Biochemist: What surface of the target, a YceI family protein from Paracoccaceae, does this 92-residue minibinder cover? Here are the sequences.

Target: MIRAIPTILAFMAVPLAAYAEPQAYRIDTSHSQAVFSFNHHGFSQVSGILTGISGTILFDRDAPEASSVTAAIPLASLTTGHEDQDRDILSPDFLGAEKAPEVTFRSSSIEVVGIDRALIGGELSLNGITKQVVLDTVLRKDGVSMKGTPTLGLEATTTLLRSDFGAGRSAPDNSDMIEVRLSIEAAQAGQQ

Starting binder: MARRRRFTFKDLLKMLEGATSEQREAAKEAYRKARRELREEAEARGGGRPPRSALRADDDFDQDEFIARLKAVLEGLGIDTSALDRDPFRRR

Predicted structure:
Amino acid sequence: MIRAIPTILAFMAVPLAAYAEPQAYRIDTSHSQAVFSFNHHGFSQVSGILTGISGTILFDRDAPEASSVTAAIPLASLTTGHEDQDRDILSPDFLGAEKAPEVTFRSSSIEVVGIDRALIGGELSLNGITKQVVLDTVLRKDGVSMKGTPTLGLEATTTLLRSDFGAGRSAPDNSDMIEVRLSIEAAQAGQQ
Amino acid sequence: MARRRRFTFKDLLKMLEGATSEQREAAKEAYRKARRELREEAEARGGGRPPRSALRADDDFDQDEFIARLKAVLEGLGIDTSALDRDPFRRR
């Protein structure tokens, strides 16, 4: 009895793509943002936006777990829509933006956990302190922009503890947990 | 009866409220280590790496074993693990 194994699979099992190097994607600062929120005294979720996210994604489609991410977010971009609140959040008692003006992330692991979904573990530096975090990341689109440039659309979520970063003042009245939602576009940098 | 759901990094952080910085970082490492080990073991049972064109959903992840390994490390760190014995994480 002969099992019918499709010959097409054998040809696709030889692709050079199994050995392709990662492709570099530059984060598009104009189409990338982080939205954060925390609970204010149980009454509401206060939200803010961070923009100007820059960085590089080395994306390996054939071995996604070999990919990597580095990113930076300027804290000066922060807004909640209320100047006094923004100043307080950026103060030395919270994010310490004067001494550490950027939030940075460097990935150390990527684990595929579903169709177009991965857990990206790495180190986040905030307020001069570096801690491990995990980004729950979804690849929304792997396509081509209107200019013909290969472009990725990614979304990610994570939770931070302000106290991990020396920014836990007023917890638990203002929640120690900060929910973060990232929306990222990155364009291929391959024609440099 | 409450629905079982995936134990997440956020769930870990909830258990770590009140823990020391050292306990929290050790717990985060335990989380990542347990996930990595179970993924590698599942790949070995499946005869190696899956075909590159066939990404798999996380439906073959053994959460009961993950929670057991995580629980053992967290207990060794002095962290209260009782939440892992209740819904939505309790073993079924």

Structural biologist: Mostly β-strands, plus a neighbouring helix, with hydrophobic side chains set among charged ones. Two binder helices and a loop lie against it. Every structure and outcome here is a prediction, with no measured affinity behind it.

Biochemist: What's the likely effect of F9->S/L55->D/A57->L/D58->L?

Structural biologist: Likely a large loss in binding, with no reliable pose. In the parent, meaning the best design so far, F9 on the first helix rests on target V133 and V134. In the loop, D58 makes a backbone hydrogen bond with target V113, while L55 and A57 contribute few contacts. Losing the ring could matter, but the four mutations can't be separated.

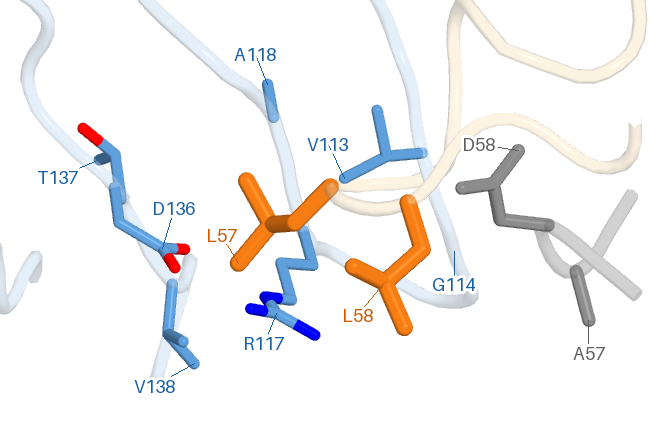
A57->L/D58->L overlaid on the parent's pose near target V113, G114 and R117, with old side chains gray, new ones orange and target residues blue. Only one of the repeated predictions is pictured each time, with dashes for its possible hydrogen bonds; a bond that most other predictions lack is treated as absent in the text.

Biochemist: Is R24->Y an upgrade over the parent?

Structural biologist: No, it's predicted to be a severe downgrade. R24, on the second helix, forms a salt bridge with target D164. Tyrosine has no positive charge to offer that carboxylate, which may be why the variant finds no convincing placement.

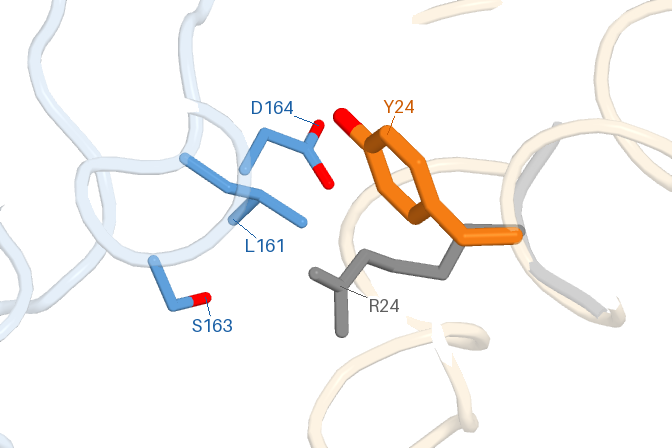
R24->Y overlaid on the parent's pose, with target L161, S163 and D164.

Biochemist: Compare S21->Q/R24->Y/E25->Y/R52->M with the parent: which binds more tightly?

Structural biologist: The parent, by a wide predicted margin. Its S21 hydrogen-bonds to target K131, E25 touches K131 and the Q132 backbone, and loop residue R52 has no lasting partner. The variant's pose is uncertain. R24->Y alone already does that, so we learn little about the other three.

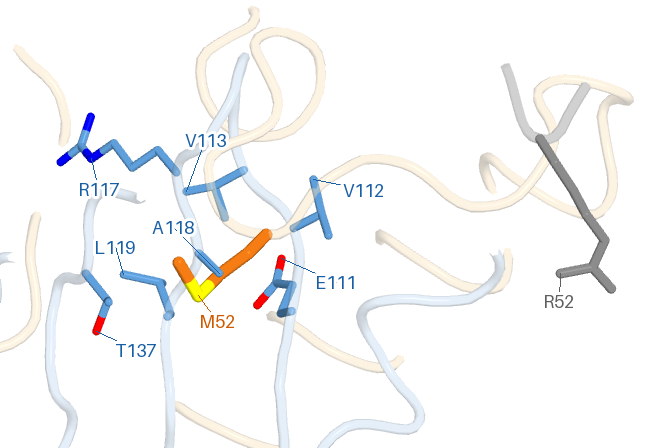
R52->M overlaid on the parent's pose, near target E111, V113 and R117.

Biochemist: Does F9->K/R24->K/R56->F/A57->V weaken binding?

Structural biologist: Yes, sharply in the prediction, and no clear pose emerges. R56 and A57 only graze the target around V113. Lysine at 9 would put a charge against two target valines, and at 24 it keeps the charge but loses arginine's reach. Either could contribute.

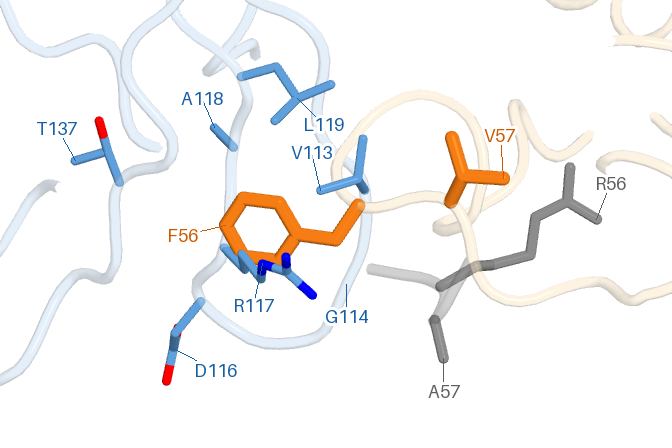
R56->F/A57->V overlaid on the parent's pose, near target V113, G114 and R117.

Biochemist: Is E29->A harmful or helpful?

Structural biologist: Harmful, apparently: predicted binding falls and the placement becomes uncertain. E29, on the second helix, merely brushes target Q132, so the contacts don't explain this one.

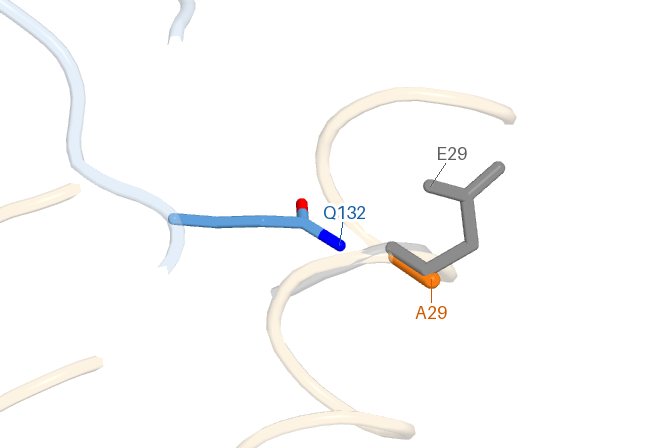
E29->A overlaid on the parent's pose, beside target Q132.

Biochemist: How does F9->E affect the thermodynamic favourability of binding?

Structural biologist: It's predicted to go down steeply, leaving no trustworthy pose. Phenylalanine covers target V133 and V134, whereas a carboxylate there would shed water without gaining a counter-charge. That suggests the patch needs a hydrophobic partner.

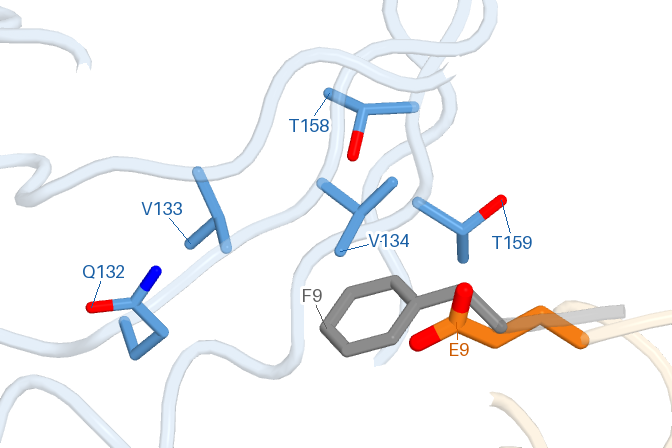
F9->E with target V133, V134 and T159.

Biochemist: And the likely effect of F9->W?

Structural biologist: Likely a large gain in binding. W9 still covers target V133 and V134, extends to Q132 and hydrogen-bonds to the T159 backbone. Indole offers a broader face and an NH that phenylalanine lacks, a plausible fit for valines beside an available backbone carbonyl. Binder K10 and L13 also reach target M177 and L160, respectively, though E25 loses its hydrogen bond to target Q132. This becomes the parent.

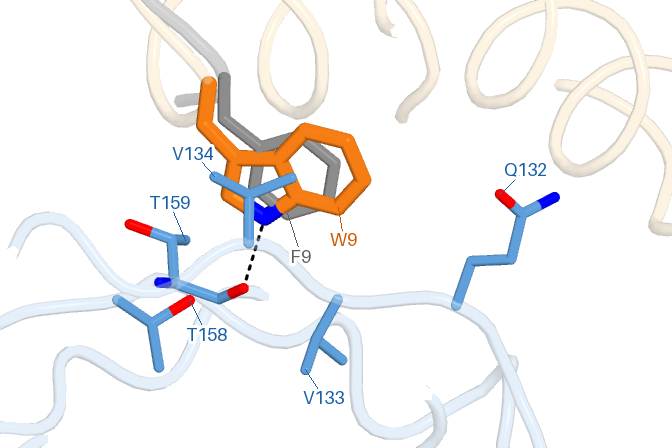
F9->W with target Q132, V133, V134 and T159.

Biochemist: Is E25->D an upgrade on that?

Structural biologist: Yes, a predicted upgrade. E25 lies against target K131 but also near the like charge of target D164. The shorter aspartate forms a salt bridge with K131 and avoids D164, so better charge placement probably explains it. Binder E29 also gains a hydrogen bond to target Q132. D25 joins W9 in the parent.

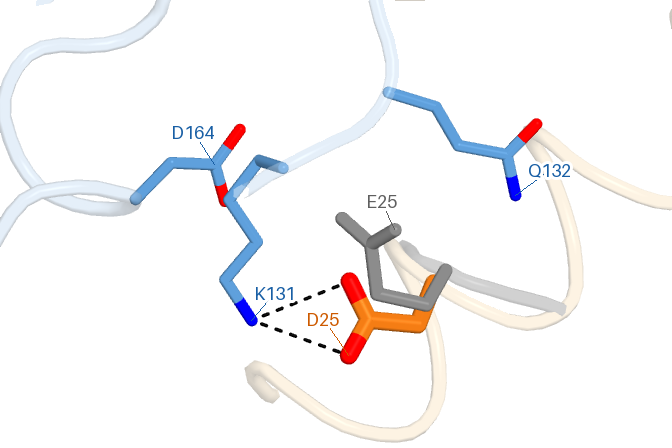
E25->D with target K131, Q132 and D164.

Biochemist: Which binds more tightly, the K10->E variant or the parent?

Structural biologist: The parent is expected to. K10, on the first helix, lies across target T159 and M177 and pairs with E179. Glutamate loses those contacts and sets one acid beside another, presumably turning attraction into repulsion. Binder D25 also ends up near target D164.

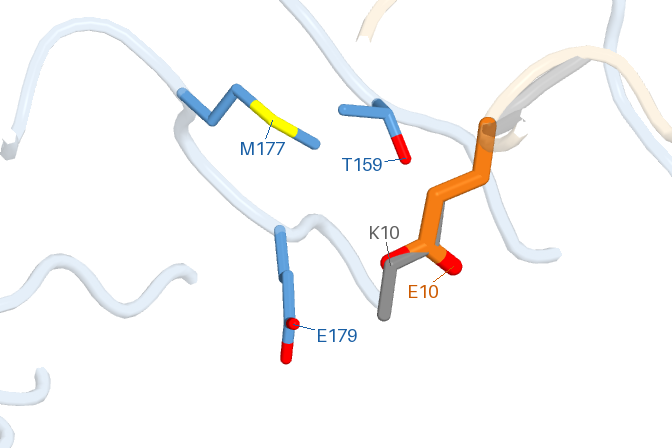
K10->E with target T159, M177 and E179.

Biochemist: Does R24->A weaken binding?

Structural biologist: Yes, greatly, according to the model. The salt bridge to target D164 disappears, alanine makes no stable contact, and the binder sits differently. Since a small replacement fares badly as well as a bulky one, the arginine itself seems to anchor the pose.

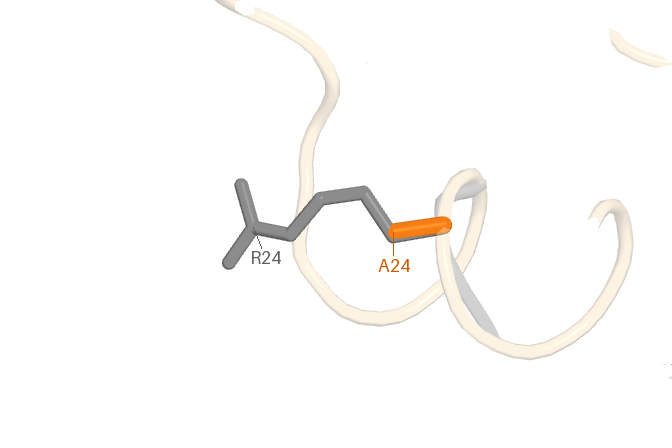
R24->A, with the parent overlaid on the new pose and no target residue near enough to draw.

Biochemist: Is L13->P harmful or helpful?

Structural biologist: Very harmful, by prediction, with no dependable pose. L13 sits against target T159, L160 and L161. Proline lacks the backbone NH a helix needs, so it probably distorts the first helix as well as removing that packing.

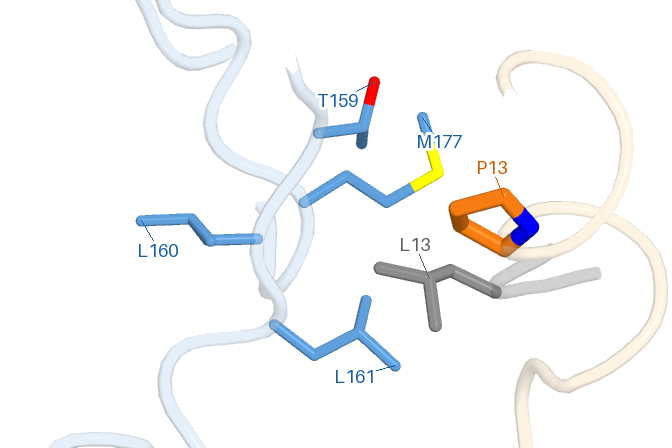
L13->P with target T159, L160 and L161.

Biochemist: What does L13->F do to the favourability of binding?

Structural biologist: The computed favourability drops a long way. F13 touches the same three target residues, but binder K10 loses its packing on target T159 and M177, and binder E17 also leaves M177. New polar contacts, from R24 to target S163 and R39 to target E65 and V112, don't compensate. I infer that the rigid ring fits poorly and displaces its neighbours.

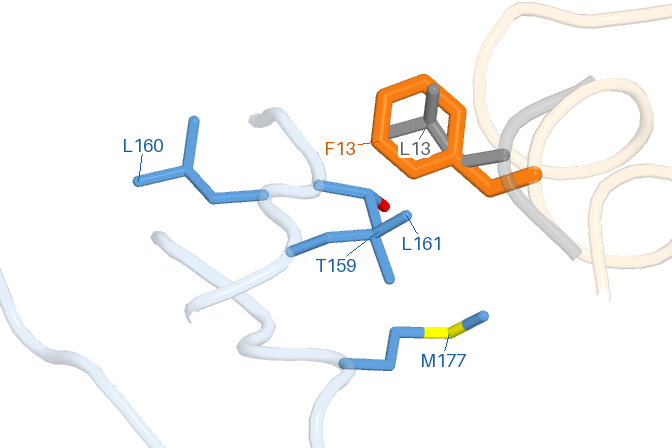
L13->F with target T159, L161 and M177.

Biochemist: What's the likely effect of K28->E?

Structural biologist: Likely a large loss in binding, and the pose is unresolved. From the second helix, K28 hydrogen-bonds to the target's Q132 backbone and forms a salt bridge with its D164. Glutamate can't donate that bond and would be expected to repel the aspartate.

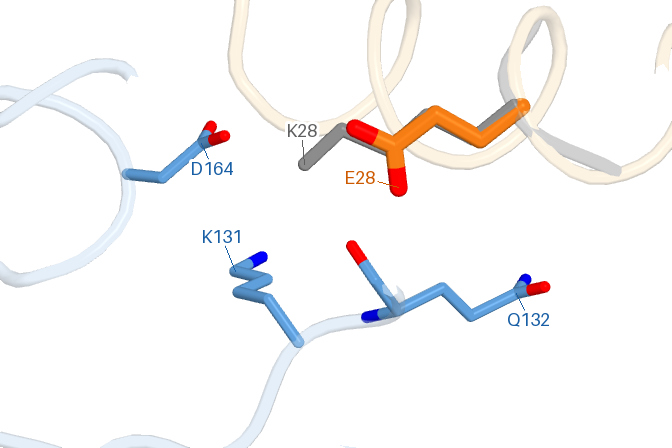
K28->E overlaid on the parent's pose, with target K131, Q132 and D164.

Biochemist: Is K10->M/R24->H/E29->H/D58->W an upgrade?

Structural biologist: No, a major predicted downgrade. M10 gives up the salt bridge to target E179, and H24 trades the one to D164 for packing on L161. H29 loses target Q132, and W58 only skims V112 where D58 lay on V113. The binder shifts, taking W9 off target Q132, V133 and T159 and onto L119. The missing salt bridges are plausible causes, but neither is isolated.

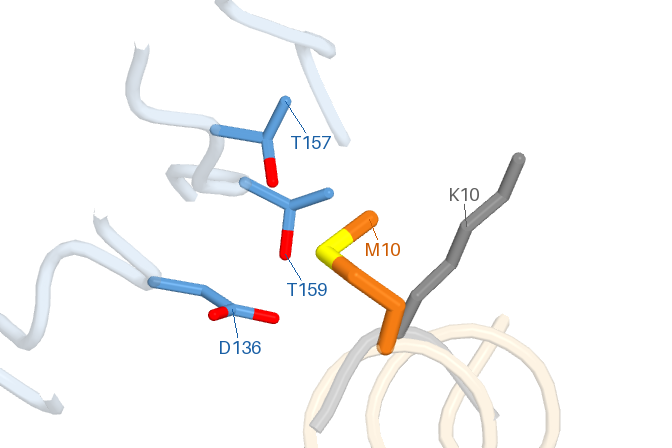
K10->M, with the parent overlaid on the new pose, near target D136, T157 and T159.

Biochemist: Compare K28->Y with the parent: which binds more tightly?

Structural biologist: The parent, and the predicted gap is large. Y28 touches and hydrogen-bonds to target D164, but the salt bridge and the bond to the Q132 backbone are gone. Binder R24 gains target L161 and S163, while K10 loses target M177. Together with the glutamate result, this suggests a neutral donor can't replace lysine's charged link between two parts of the target.

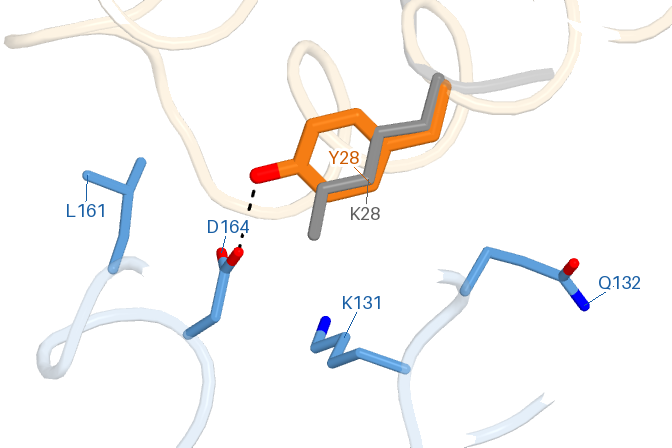
K28->Y with target Q132, L161 and D164.

Biochemist: Does T8->S/L13->M/K14->S/A34->L weaken binding?

Structural biologist: No, it's predicted to strengthen it. M13 keeps target T159 and L161 but releases L160, and S14 touches M177 as K14 did. Positions 8 and 34 have no consistent target contact before or after. W9 gains a hydrogen bond to target T158, and R24 gains L161 and S163, though its packing on D164 lapses, as does D58's on V113. Flexible methionine may settle where phenylalanine can't, but no single mutation can take the credit. All four go into the parent.

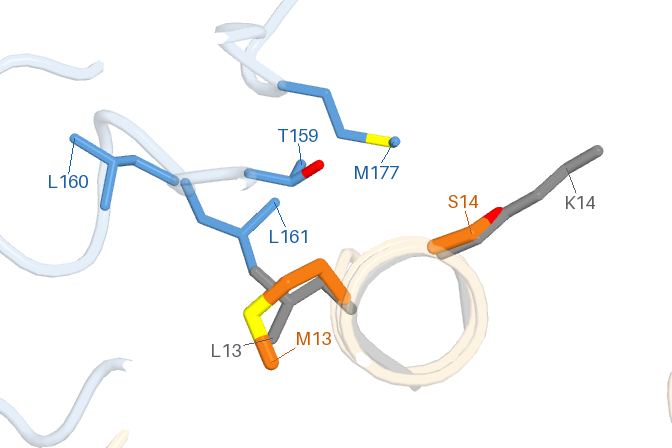
L13->M/K14->S with target T159, L161 and M177.

Biochemist: Is K10->E/L16->Q/E29->Q/D59->L harmful or helpful?

Structural biologist: Strongly harmful in the model, and the binder adopts another pose. E10 loses target T159, M177 and E179, and Q16 loses a faint contact with L161. Q29 moves from target Q132 to Y19, and L59 meets target I115 where D59 met V113. K10->E was unfavourable alone in an earlier parent, so it probably contributes.

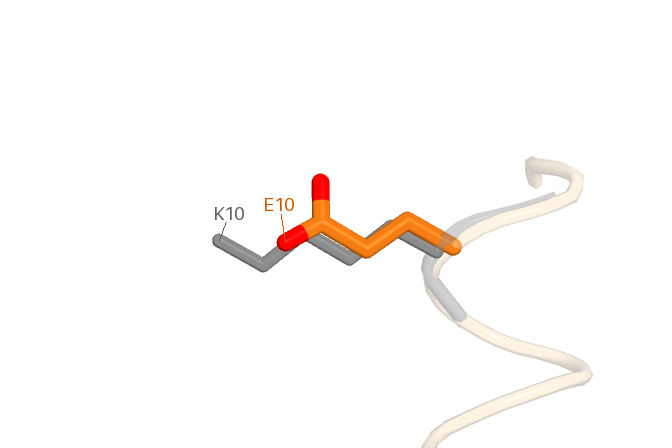
K10->E, with the parent overlaid on the new pose and no target residue within drawing range.

Biochemist: Which design comes out best overall?

Structural biologist: The one carrying T8->S/F9->W/L13->M/K14->S/E25->D/A34->L. It has a confidently modelled interface and is predicted to bind far better than the start.

Final binder: MARRRRFSWKDLMSMLEGATSEQRDAAKEAYRKLRRELREEAEARGGGRPPRSALRADDDFDQDEFIARLKAVLEGLGIDTSALDRDPFRRR

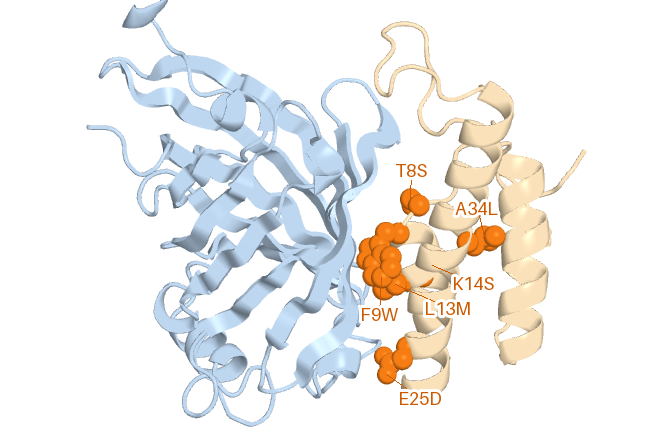
The whole final complex, with the target pale blue, the binder pale orange and side chains that differ from the start as orange spheres.

Biochemist: So what does this target want from a binder?

Structural biologist: On the first helix, the predictions favor tryptophan at 9, covering target V133 and V134 while hydrogen-bonding near T159. They favor lysine at 10 facing target E179, and a flexible hydrophobic residue, leucine or methionine, at 13 against target L161.

On the second helix, they favor arginine at 24 and lysine at 28 around target D164, a short acid at 25 for target K131, and keeping glutamate at 29 beside target Q132. Binder R32 hydrogen-bonds to target S108, S109 and Q132, and R35 and R39 pair with target E111, though no variant tests those three.

They argue against acids at 9, 10 or 28, proline or phenylalanine at 13, and giving up the positive charge at 24 or 28, even for a side chain that still touches the target.